Side-Chain Substitutions in an Antibody Fv Directed at an ATP Synthase Delta/Epsilon Domain

The target is a protein from the Microgenomates group that contains the N-terminal domain of the ATP synthase F1 delta/epsilon subunit.

Target sequence: MISTLHVNIKAKDRIIYEGDVTAVTSFNDIGLFDILPLHENFISIVKNKVILHKNDAQREFKIEAGVLKVRDNKVNIYIGH

Starting Fv: VH: EVKLLESGGGLVKPGGSLKLSCTASGISISNYELSWVRQIPEKRLEWVASILNGGNSYYPDSVAGRFTISRDNVRNILYLQMSSLRSEDTALYYCARGLFLGYWGQGTLVTVSS VL: DIVMTQAAFSNPVTLGTSASISCRSTKSNDKGEFSHPLYWYLQKPGQSPQLLIYQNSNRFSGVPNRFSSSGSGTDFTLRISRVEAEDVGVYYCAQLSVRSSTFGGGTKLEIK

This is the structural model for those sequences.
């Protein structure tokens, strides 16, 4: 049973974070959205922050803007810094 | 905008069963974590079920084995099947959306009484 | 199991003054890379709960900046810097996770 998804947060050539998490939360122009394991393909602008959920724990990354892409149970987030 | 509307509450005898519904509008539920939280009037809030996008569901010990959370993605409805009901299950039942429980419905009252 | 403890009533406050609501958790809110953050909800009379604070200190959409939260480890405080009549209600702290969620017993804010 798949209960995690793989996340990469990248800025240019630099990896900010890589690992398996239970969910991702971020913000676009419509508002707050979540990416859970087995999410359908999805592309969105992201702003404000990216929040990673790892079981009962959470970690926040402040960002200005970026692009989030979901495919094959992977989340790639590309930010400017 | 996200709207959540619960229904299906009512009076039921101990040992009985009841199925609650929560109709979501403004989003497809297939990509979102959804939860049920109950409240004895003017008392504490108690989380009772959550369901993730992949179908994984979670329950506290107080309802495990008696309650089943499920979703109908075509109709955009979240359900709570309750069985073996007890008087301590009497509460106002809310559905809520998201990992932060940021959006709540209005609640539907379940009364378990002889 | 996580237990979250709140006093049932705040000290009554005069409109326009500050109020504080305390919450204690048996699960530490460690400030490491991954932590167990605190959430605050307000339930106004006759309404469903509404999220005020997520991830320890972030105000949810539409929440005035007179609401703030502080604390670490096991002890947390919600502060309201200029209490208004519409702030009356019950305040719940919570620690939420994918696999389980726990709410405090709630603290009723009283205006004198």
């Amino acid at each position: 049973m798949i209960s995690t998804l793989h996340v990469n947060i990248k800025a240019k050539d630099r990896i900010i974070y890589e690992g398996d998490v239970t969910a991702v939360t971020s913000f676009n122009d419509i508002g707050l959205f979540d990416i859970l394991p087995l999410h359908e393909n999805f592309i969105s602008i992201v702003k404000n922050k990216v929040i990673l959920h790892k079981n009962d724990a959470q970690r926040e990354f402040k960002i200005e803007a970026g692009v989030l892409k979901v495919r094959d149970n992977k989340v790639n987030i590309y930010i400017g810094h | 905008e996200v709207k959540l509307l619960e229904s299906g509450g009512g009076l039921v005898k101990p040992g009985g069963s009841l199925k609650l519904s929560c109709t979501a509008s403004g989003i497809s539920i297939s990509n979102y974590e959804l939860s049920w939280v109950r409240q004895i009037p003017e008392k504490r809030l108690e989380w009772v079920a959550s369901i993730l996008n992949g179908g994984n569901s979670y329950y506290p010990d107080s309802v495990a084995g008696r309650f089943t959370i499920s979703r109908d993605n075509v109709r955009n409805i979240l359900y709570l099947q309750m069985s073996s009901l007890r008087s301590e299950d009497t509460a106002l039942y809310y559905c809520a959306r998201g990992l932060f429980l940021g959006y709540w419905g209005q609640g539907t009252l379940v009364t378990v009484s002889s | 199991d996580i237990v979250m403890t709140q006093a049932a009533f705040s000290n009554p406050v005069t409109l326009g003054t500050s109020a504080s609501i305390s919450c204690r958790s048996t699960k530490s809110n460690d400030k490491g890379e991954f932590s167990h953050p605190l959430y605050w909800y307000l339930q106004k009379p006759g309404q469903s709960p509404q999220l005020l604070i997520y991830q320890n200190s972030n105000r949810f959409s539409g929440v005035p900046n007179r609401f703030s939260s502080s604390g670490s480890g096991t002890d947390f405080t919600l502060r309201i810097s200029r209490v208004e009549a519409e702030d009356v209600g019950v305040y719940y702290c919570a620690q939420l996770s994918v696999r389980s969620s726990t709410f405090g017993g709630g603290t009723k804010l009283e205006i004198k």

The starting design has no well-defined position on the target. All structures and binding effects described here come from evaluating modelled interfaces, not from measurement. Antibody residues carry the prefix VH or VL and are numbered sequentially along each chain; residues without a prefix belong to the target. Each candidate is made from, and compared with, the best design so far, called the parent sequence.

1. The first candidate carries VH N56E in CDR-H2, where the asparagine has no assignable contacts because the parent's placement is uncertain. Predicted binding is essentially unchanged. The glutamate rests against M1, at the target's N-terminus, but this apparently adds little, and the substitution is not kept.

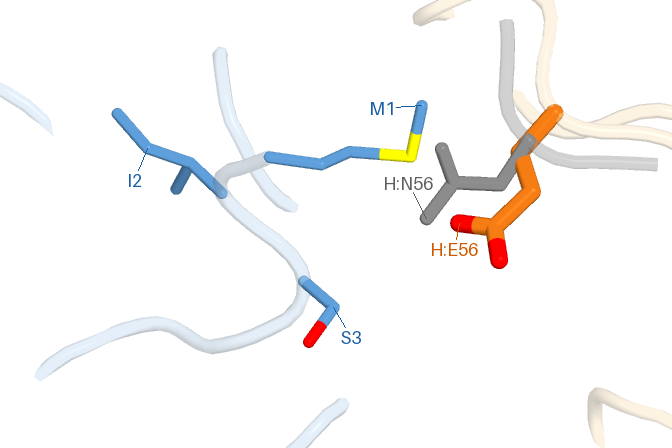
VH N56E is shown near target M1, I2 and S3, with the old side chain gray, the new one orange and target residues blue. Dashes in these pictures mark polar contacts in a single prediction; the text follows the consensus of the predictions, so the two can differ.

2. VH L99W in CDR-H3 is combined with VL P37I in CDR-L1, neither original residue having a known partner. The predicted effect is negative. The Fv still finds no reliable placement, so contacts cannot explain the loss or apportion it between the substitutions. Both are discarded.

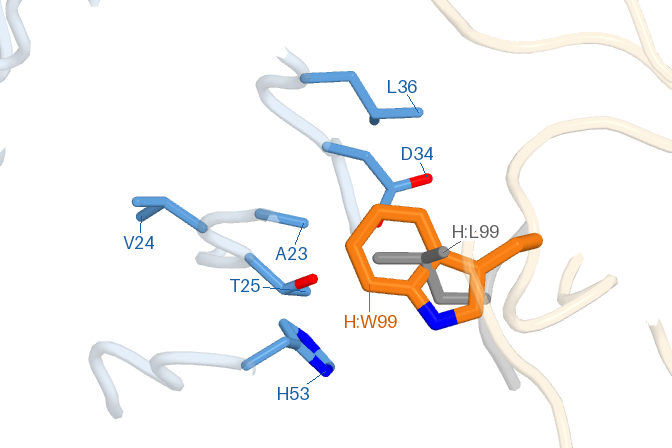
VH L99W is shown with target A23, V24, T25, D34, L36 and H53.

3. VL P37S changes the same unplaced proline on its own. This candidate is expected to be a weaker binder, and its position also remains unresolved. Serine here and isoleucine before both remove proline's backbone constraint, which may help shape CDR-L1. The proline stays.

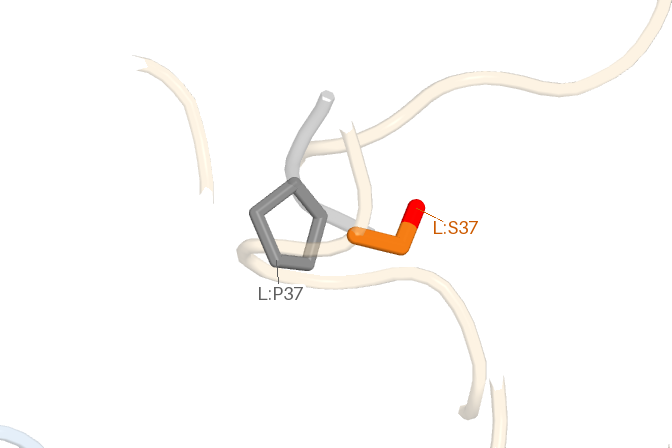
VL P37S is shown with the old binder overlaid on the new pose and no target residue close enough to draw.

4. In CDR-L3, VL V98T replaces a valine of undetermined contacts with a polar residue of similar shape. Predicted binding stays about level. No dependable pose emerges to interpret, and the parent sequence is retained.

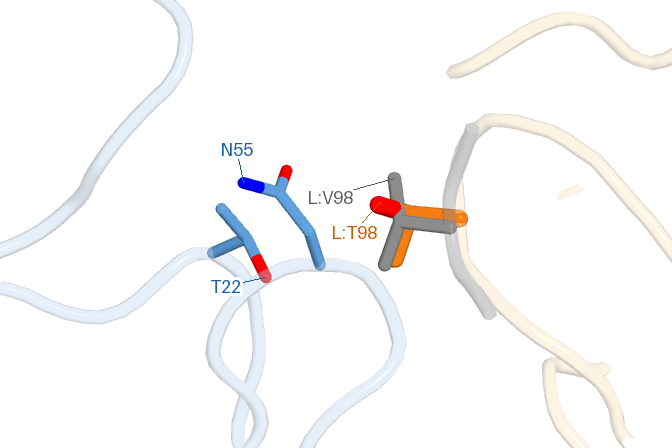
VL V98T is shown with target T22 and N55.

5. VH E33V in CDR-H1 and VH G54K in CDR-H2 are introduced together, again at positions without established contacts. Predicted binding is improved. The Fv now settles against a target loop, VH V33 packing on L36 and VH K54 on L38. Valine plausibly suits a leucine neighbor better than a charged glutamate does, and lysine's hydrocarbon stem offers surface that glycine lacks, although their contributions cannot be separated. This candidate becomes the parent sequence.

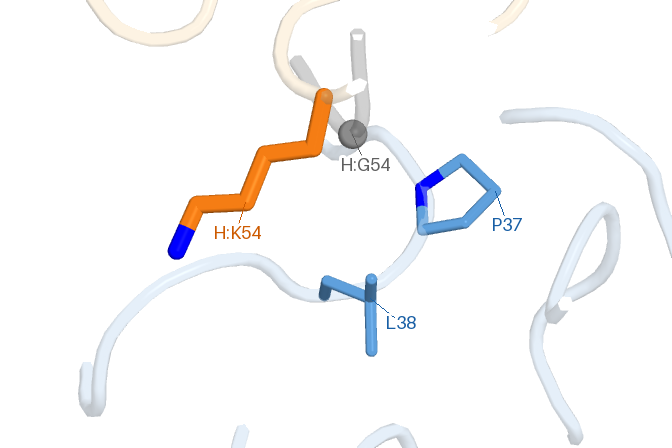
VH G54K is shown with target P37 and L38.

6. VL L96A shortens a CDR-L3 leucine whose backbone hydrogen-bonds to Q58. The predicted effect is negative, and the Fv loses its defined placement. Alanine could make the same backbone bond, so the leucine side chain probably matters indirectly, by supporting the loop. The leucine is kept.

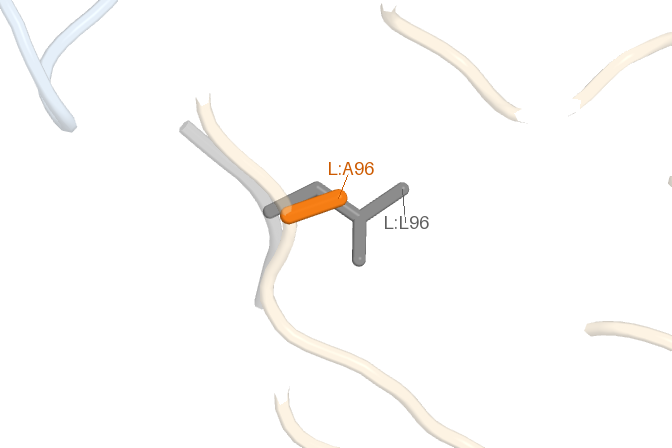
VL L96A is shown with no target residue within drawing range.

7. VL H36D alters a CDR-L1 histidine that packs on D56 and A57 and hydrogen-bonds to both the side chain and backbone of D56. Predicted binding is sharply reduced, with no reliable pose remaining. The likely cause is that aspartate removes a hydrogen-bond donor and brings a negative charge toward an acidic residue. The substitution is dropped.

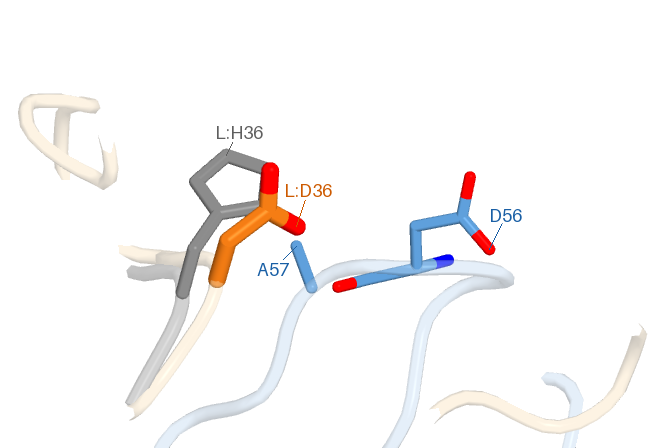
VL H36D is shown with target D56 and A57.

8. VL L96S returns to the leucine whose backbone bonds to Q58. A weaker binder is expected, and the parent sequence stands. Serine only grazes D56 and Q58, and VL V98 leaves T22, although VH N31 gains packing and a hydrogen bond with E40. Together with the alanine result, this suggests that the loop needs more bulk at this position.

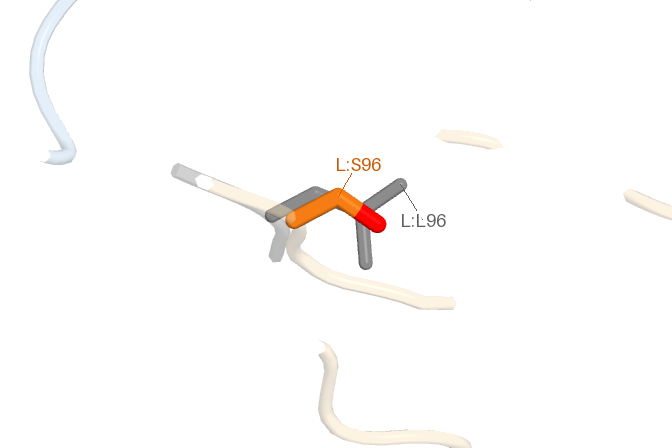
VL L96S is shown without target residues, none being near enough to draw.

9. This candidate pairs VH V33I, at the valine packed on L36, with VH N56T, at an asparagine that brushes M1 and S3. The predicted effect is neutral. Isoleucine makes only glancing contact with D34 and L36, and threonine with M1. Neither appears to add useful surface, and neither is carried forward.

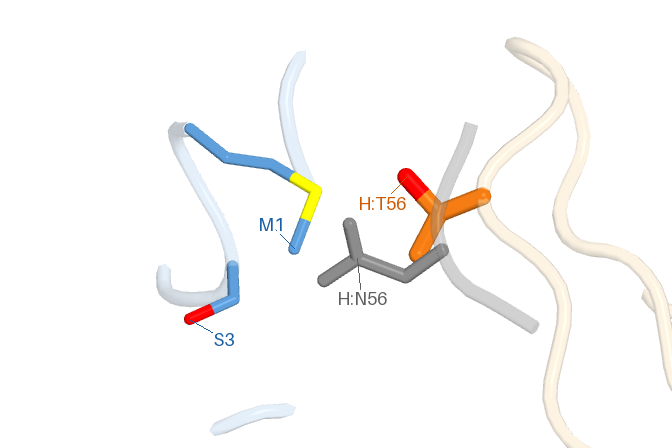
VH N56T is shown with target M1 and S3.

10. VL Y54P replaces a framework tyrosine, just before CDR-L2, that packs on F27. Predicted binding is improved, although the proline scarcely reaches K49. Contacts shift elsewhere: VH Y32 now packs on D34, and VH F100 and VL Y39 on Q58, while VL Q55 gives up I51 and Q58 and VL N58 loses its hydrogen bond to K49. A smaller, more rigid residue may let the Fv seat itself differently. The proline joins the parent sequence.

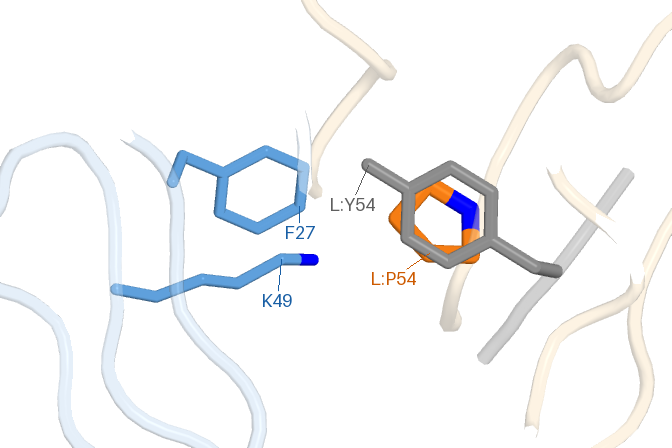
VL Y54P is shown with target F27 and K49.

11. VH Y32F removes the hydroxyl from a CDR-H1 tyrosine packed on F33 and D34, while VL P54Y restores tyrosine at the proline skimming K49. The predicted effect is negative. The phenylalanine touches its surroundings only lightly. The restored tyrosine packs on F27, K49 and I51, but VH F100 and VL Y39 lose Q58. Undoing the previous gain could explain the result, so the hydroxyl's role remains uncertain. Both substitutions are set aside.

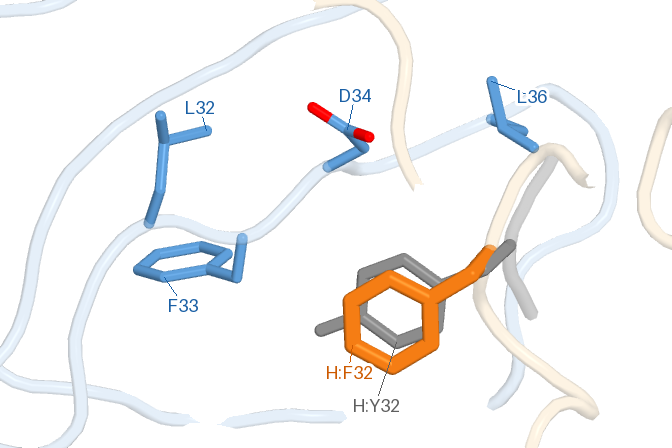
VH Y32F is shown with target L32, F33, D34 and L36.

12. VH F100L changes a CDR-H3 phenylalanine that lies across the strand residues T25, L32, I51, H53 and Q58. This candidate is expected to be a much stronger binder. Leucine packs only on L32, but VH Y103 now joins it there, and VL I53 packs on K49. The aromatic ring, for all its contacts, may have kept neighboring residues from approaching the strands. The candidate is adopted as the parent sequence.

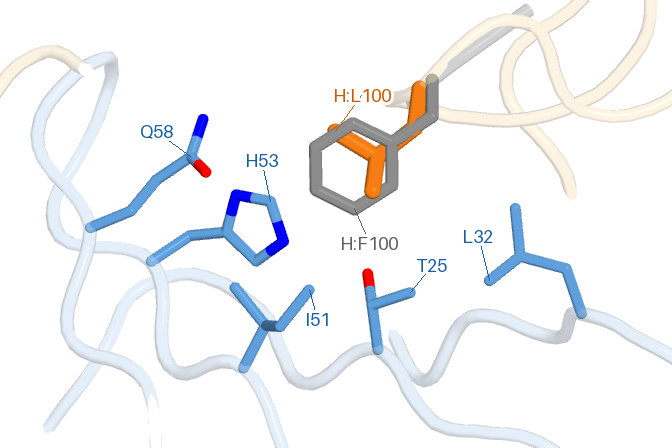
VH F100L is shown with target T25, L32, I51, H53 and Q58.

13. VL P54D replaces the proline, whose backbone now hydrogen-bonds to N48. Predicted binding is reduced. The aspartate lies near the like-charged E60, and although VL N58 gains hydrogen bonds to E60 and K62, VL I53 leaves F27 and K49 and VH L99 leaves L36. Repulsion and a looser backbone may both contribute. The proline is retained.

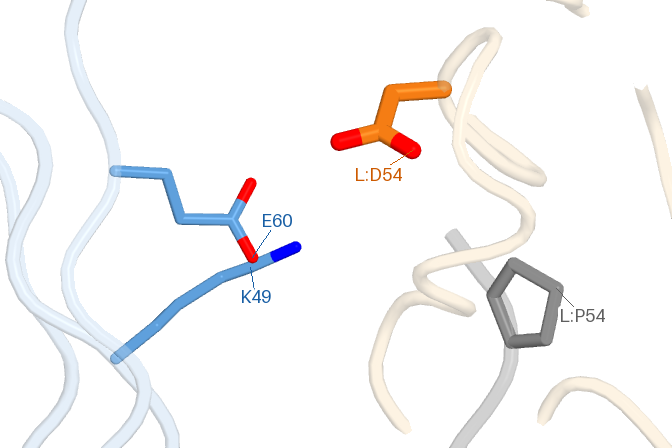
VL P54D is shown with target K49 and E60, the old binder overlaid on the new pose.

14. VH G98A adds a methyl group to a CDR-H3 glycine in slight contact with D34. The predicted effect is strongly negative. Alanine packs on L32, and VH V33 and VH K54 pack on L36 and L38, but VH Y32 loses D34, VH L99 loses L36, and VL N56 loses its backbone bond to N48. Such widespread change suggests that the loop needs glycine's small size or backbone freedom. The glycine stays.

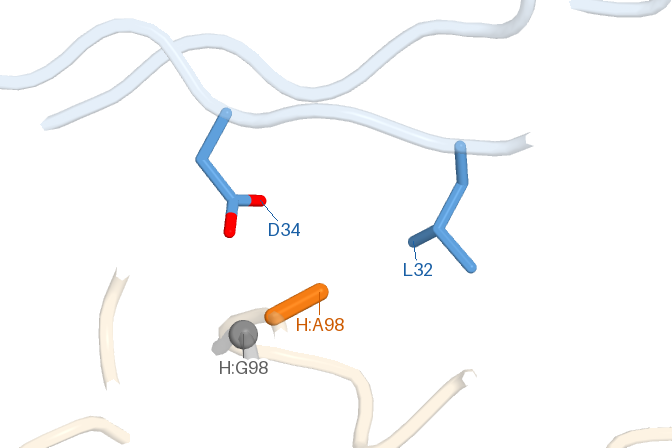
VH G98A is shown with target L32 and D34.

15. VH L99Y is combined with VL P54G. The leucine packs on D34, L36 and H53 and bonds to D34 through its backbone; the proline's backbone bonds to N48. A much weaker binder is expected. Tyrosine preserves the leucine's contacts and adds A23, whereas glycine makes no lasting contact, VL I53 loses F27 and K49, and VH N31 loses its bond to E40. The VL losses resemble those of candidate 13 and may reflect removal of the proline, but tyrosine could share responsibility. Neither is kept.

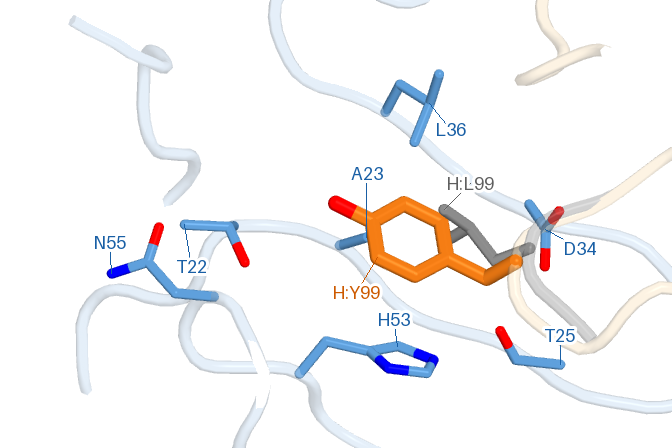
VH L99Y is shown among target residues including A23, D34, L36 and H53.

16. VL N56I replaces a CDR-L2 asparagine that packs on N48 and hydrogen-bonds with N48 and the backbone of I63. Predicted binding is about the same. Isoleucine packs on F27, K47 and N48, so nonpolar contact seems to compensate for the lost hydrogen bonds. The parent sequence is left as it is.

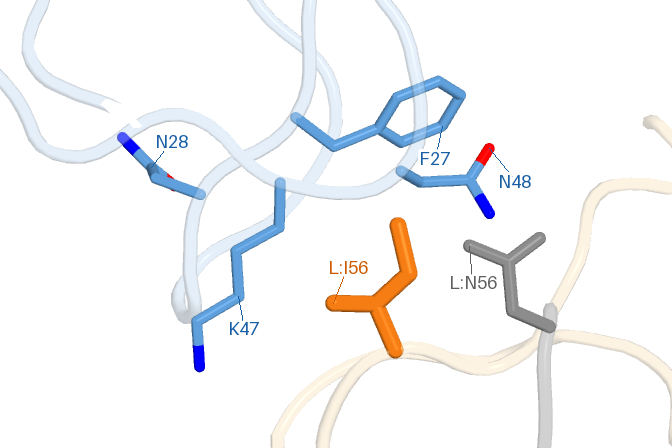
VL N56I is shown with target F27, N28, K47 and N48, the old binder overlaid on the new pose.

17. VH L99N puts a polar side chain of similar size in place of the leucine that meets D34, L36 and H53. Predicted binding is reduced. Asparagine keeps the backbone bond and packing with D34 but loses L36 and H53, and new packing of VH L100 on H53 and VH K54 on L38 does not make up the difference. The position appears to favor a nonpolar side chain that reaches L36, and leucine is retained.

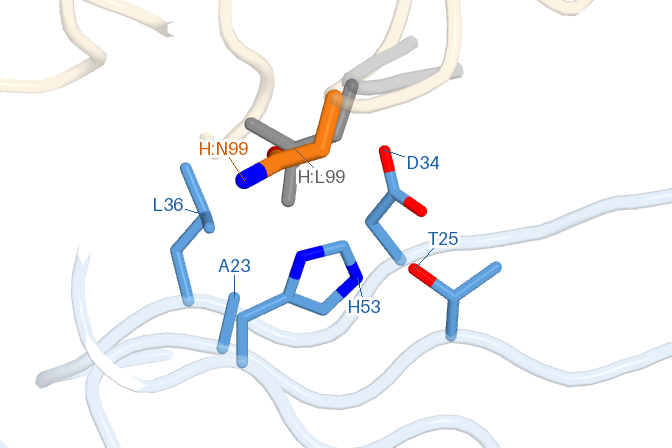
VH L99N is shown with target A23, T25, D34, L36 and H53.

The best design overall is candidate 12, which carries VH E33V, VH G54K, VH F100L and VL Y54P. It has a well-defined modelled interface and is expected to be a much stronger binder than the starting Fv.

Final Fv: VH: EVKLLESGGGLVKPGGSLKLSCTASGISISNYVLSWVRQIPEKRLEWVASILNKGNSYYPDSVAGRFTISRDNVRNILYLQMSSLRSEDTALYYCARGLLLGYWGQGTLVTVSS VL: DIVMTQAAFSNPVTLGTSASISCRSTKSNDKGEFSHPLYWYLQKPGQSPQLLIPQNSNRFSGVPNRFSSSGSGTDFTLRISRVEAEDVGVYYCAQLSVRSSTFGGGTKLEIK

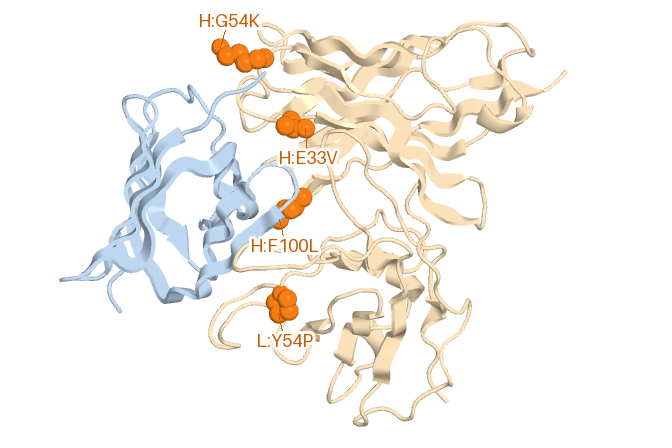
The final complex is shown with the target pale blue, the binder pale orange and side chains that differ from the start as orange spheres.

The predictions favor a binder that covers the strand around L32 and D34, and the adjoining L36, with closely fitting side chains. In CDR-H3 this means glycine at VH 98 and leucine at VH 99 and VH 100, with VH R97 and VH Y103 hydrogen-bonding to the target backbone. Alongside, VH Y32 packs on F33 and D34, and VH N31 bonds to E40. VH V33 and VH K54 accompany the first stable placement, although neither is a prominent contact in the final model.

On the VL side, the predictions favor histidine at VL 36 beside D56, leucine at VL 96, and prolines at VL 37 and VL 54, the latter next to where VL I53 packs on F27 and K49. VL F34 covers a broad patch including Y17 and L52, VL Y39 bonds to Q58, and VL E33 and VL R59 form salt bridges with R59 and E64 respectively, though none of these was varied. VL 56 accepts either asparagine or isoleucine, and VH 56 appears tolerant.

The predictions disfavor acidic residues facing D56 or E60, even a methyl group at VH 98, asparagine at VH 99, phenylalanine at VH 100 and small side chains at VL 96. On this surface, how well a residue lets its neighbors fit seems to matter more than how much of the target it touches.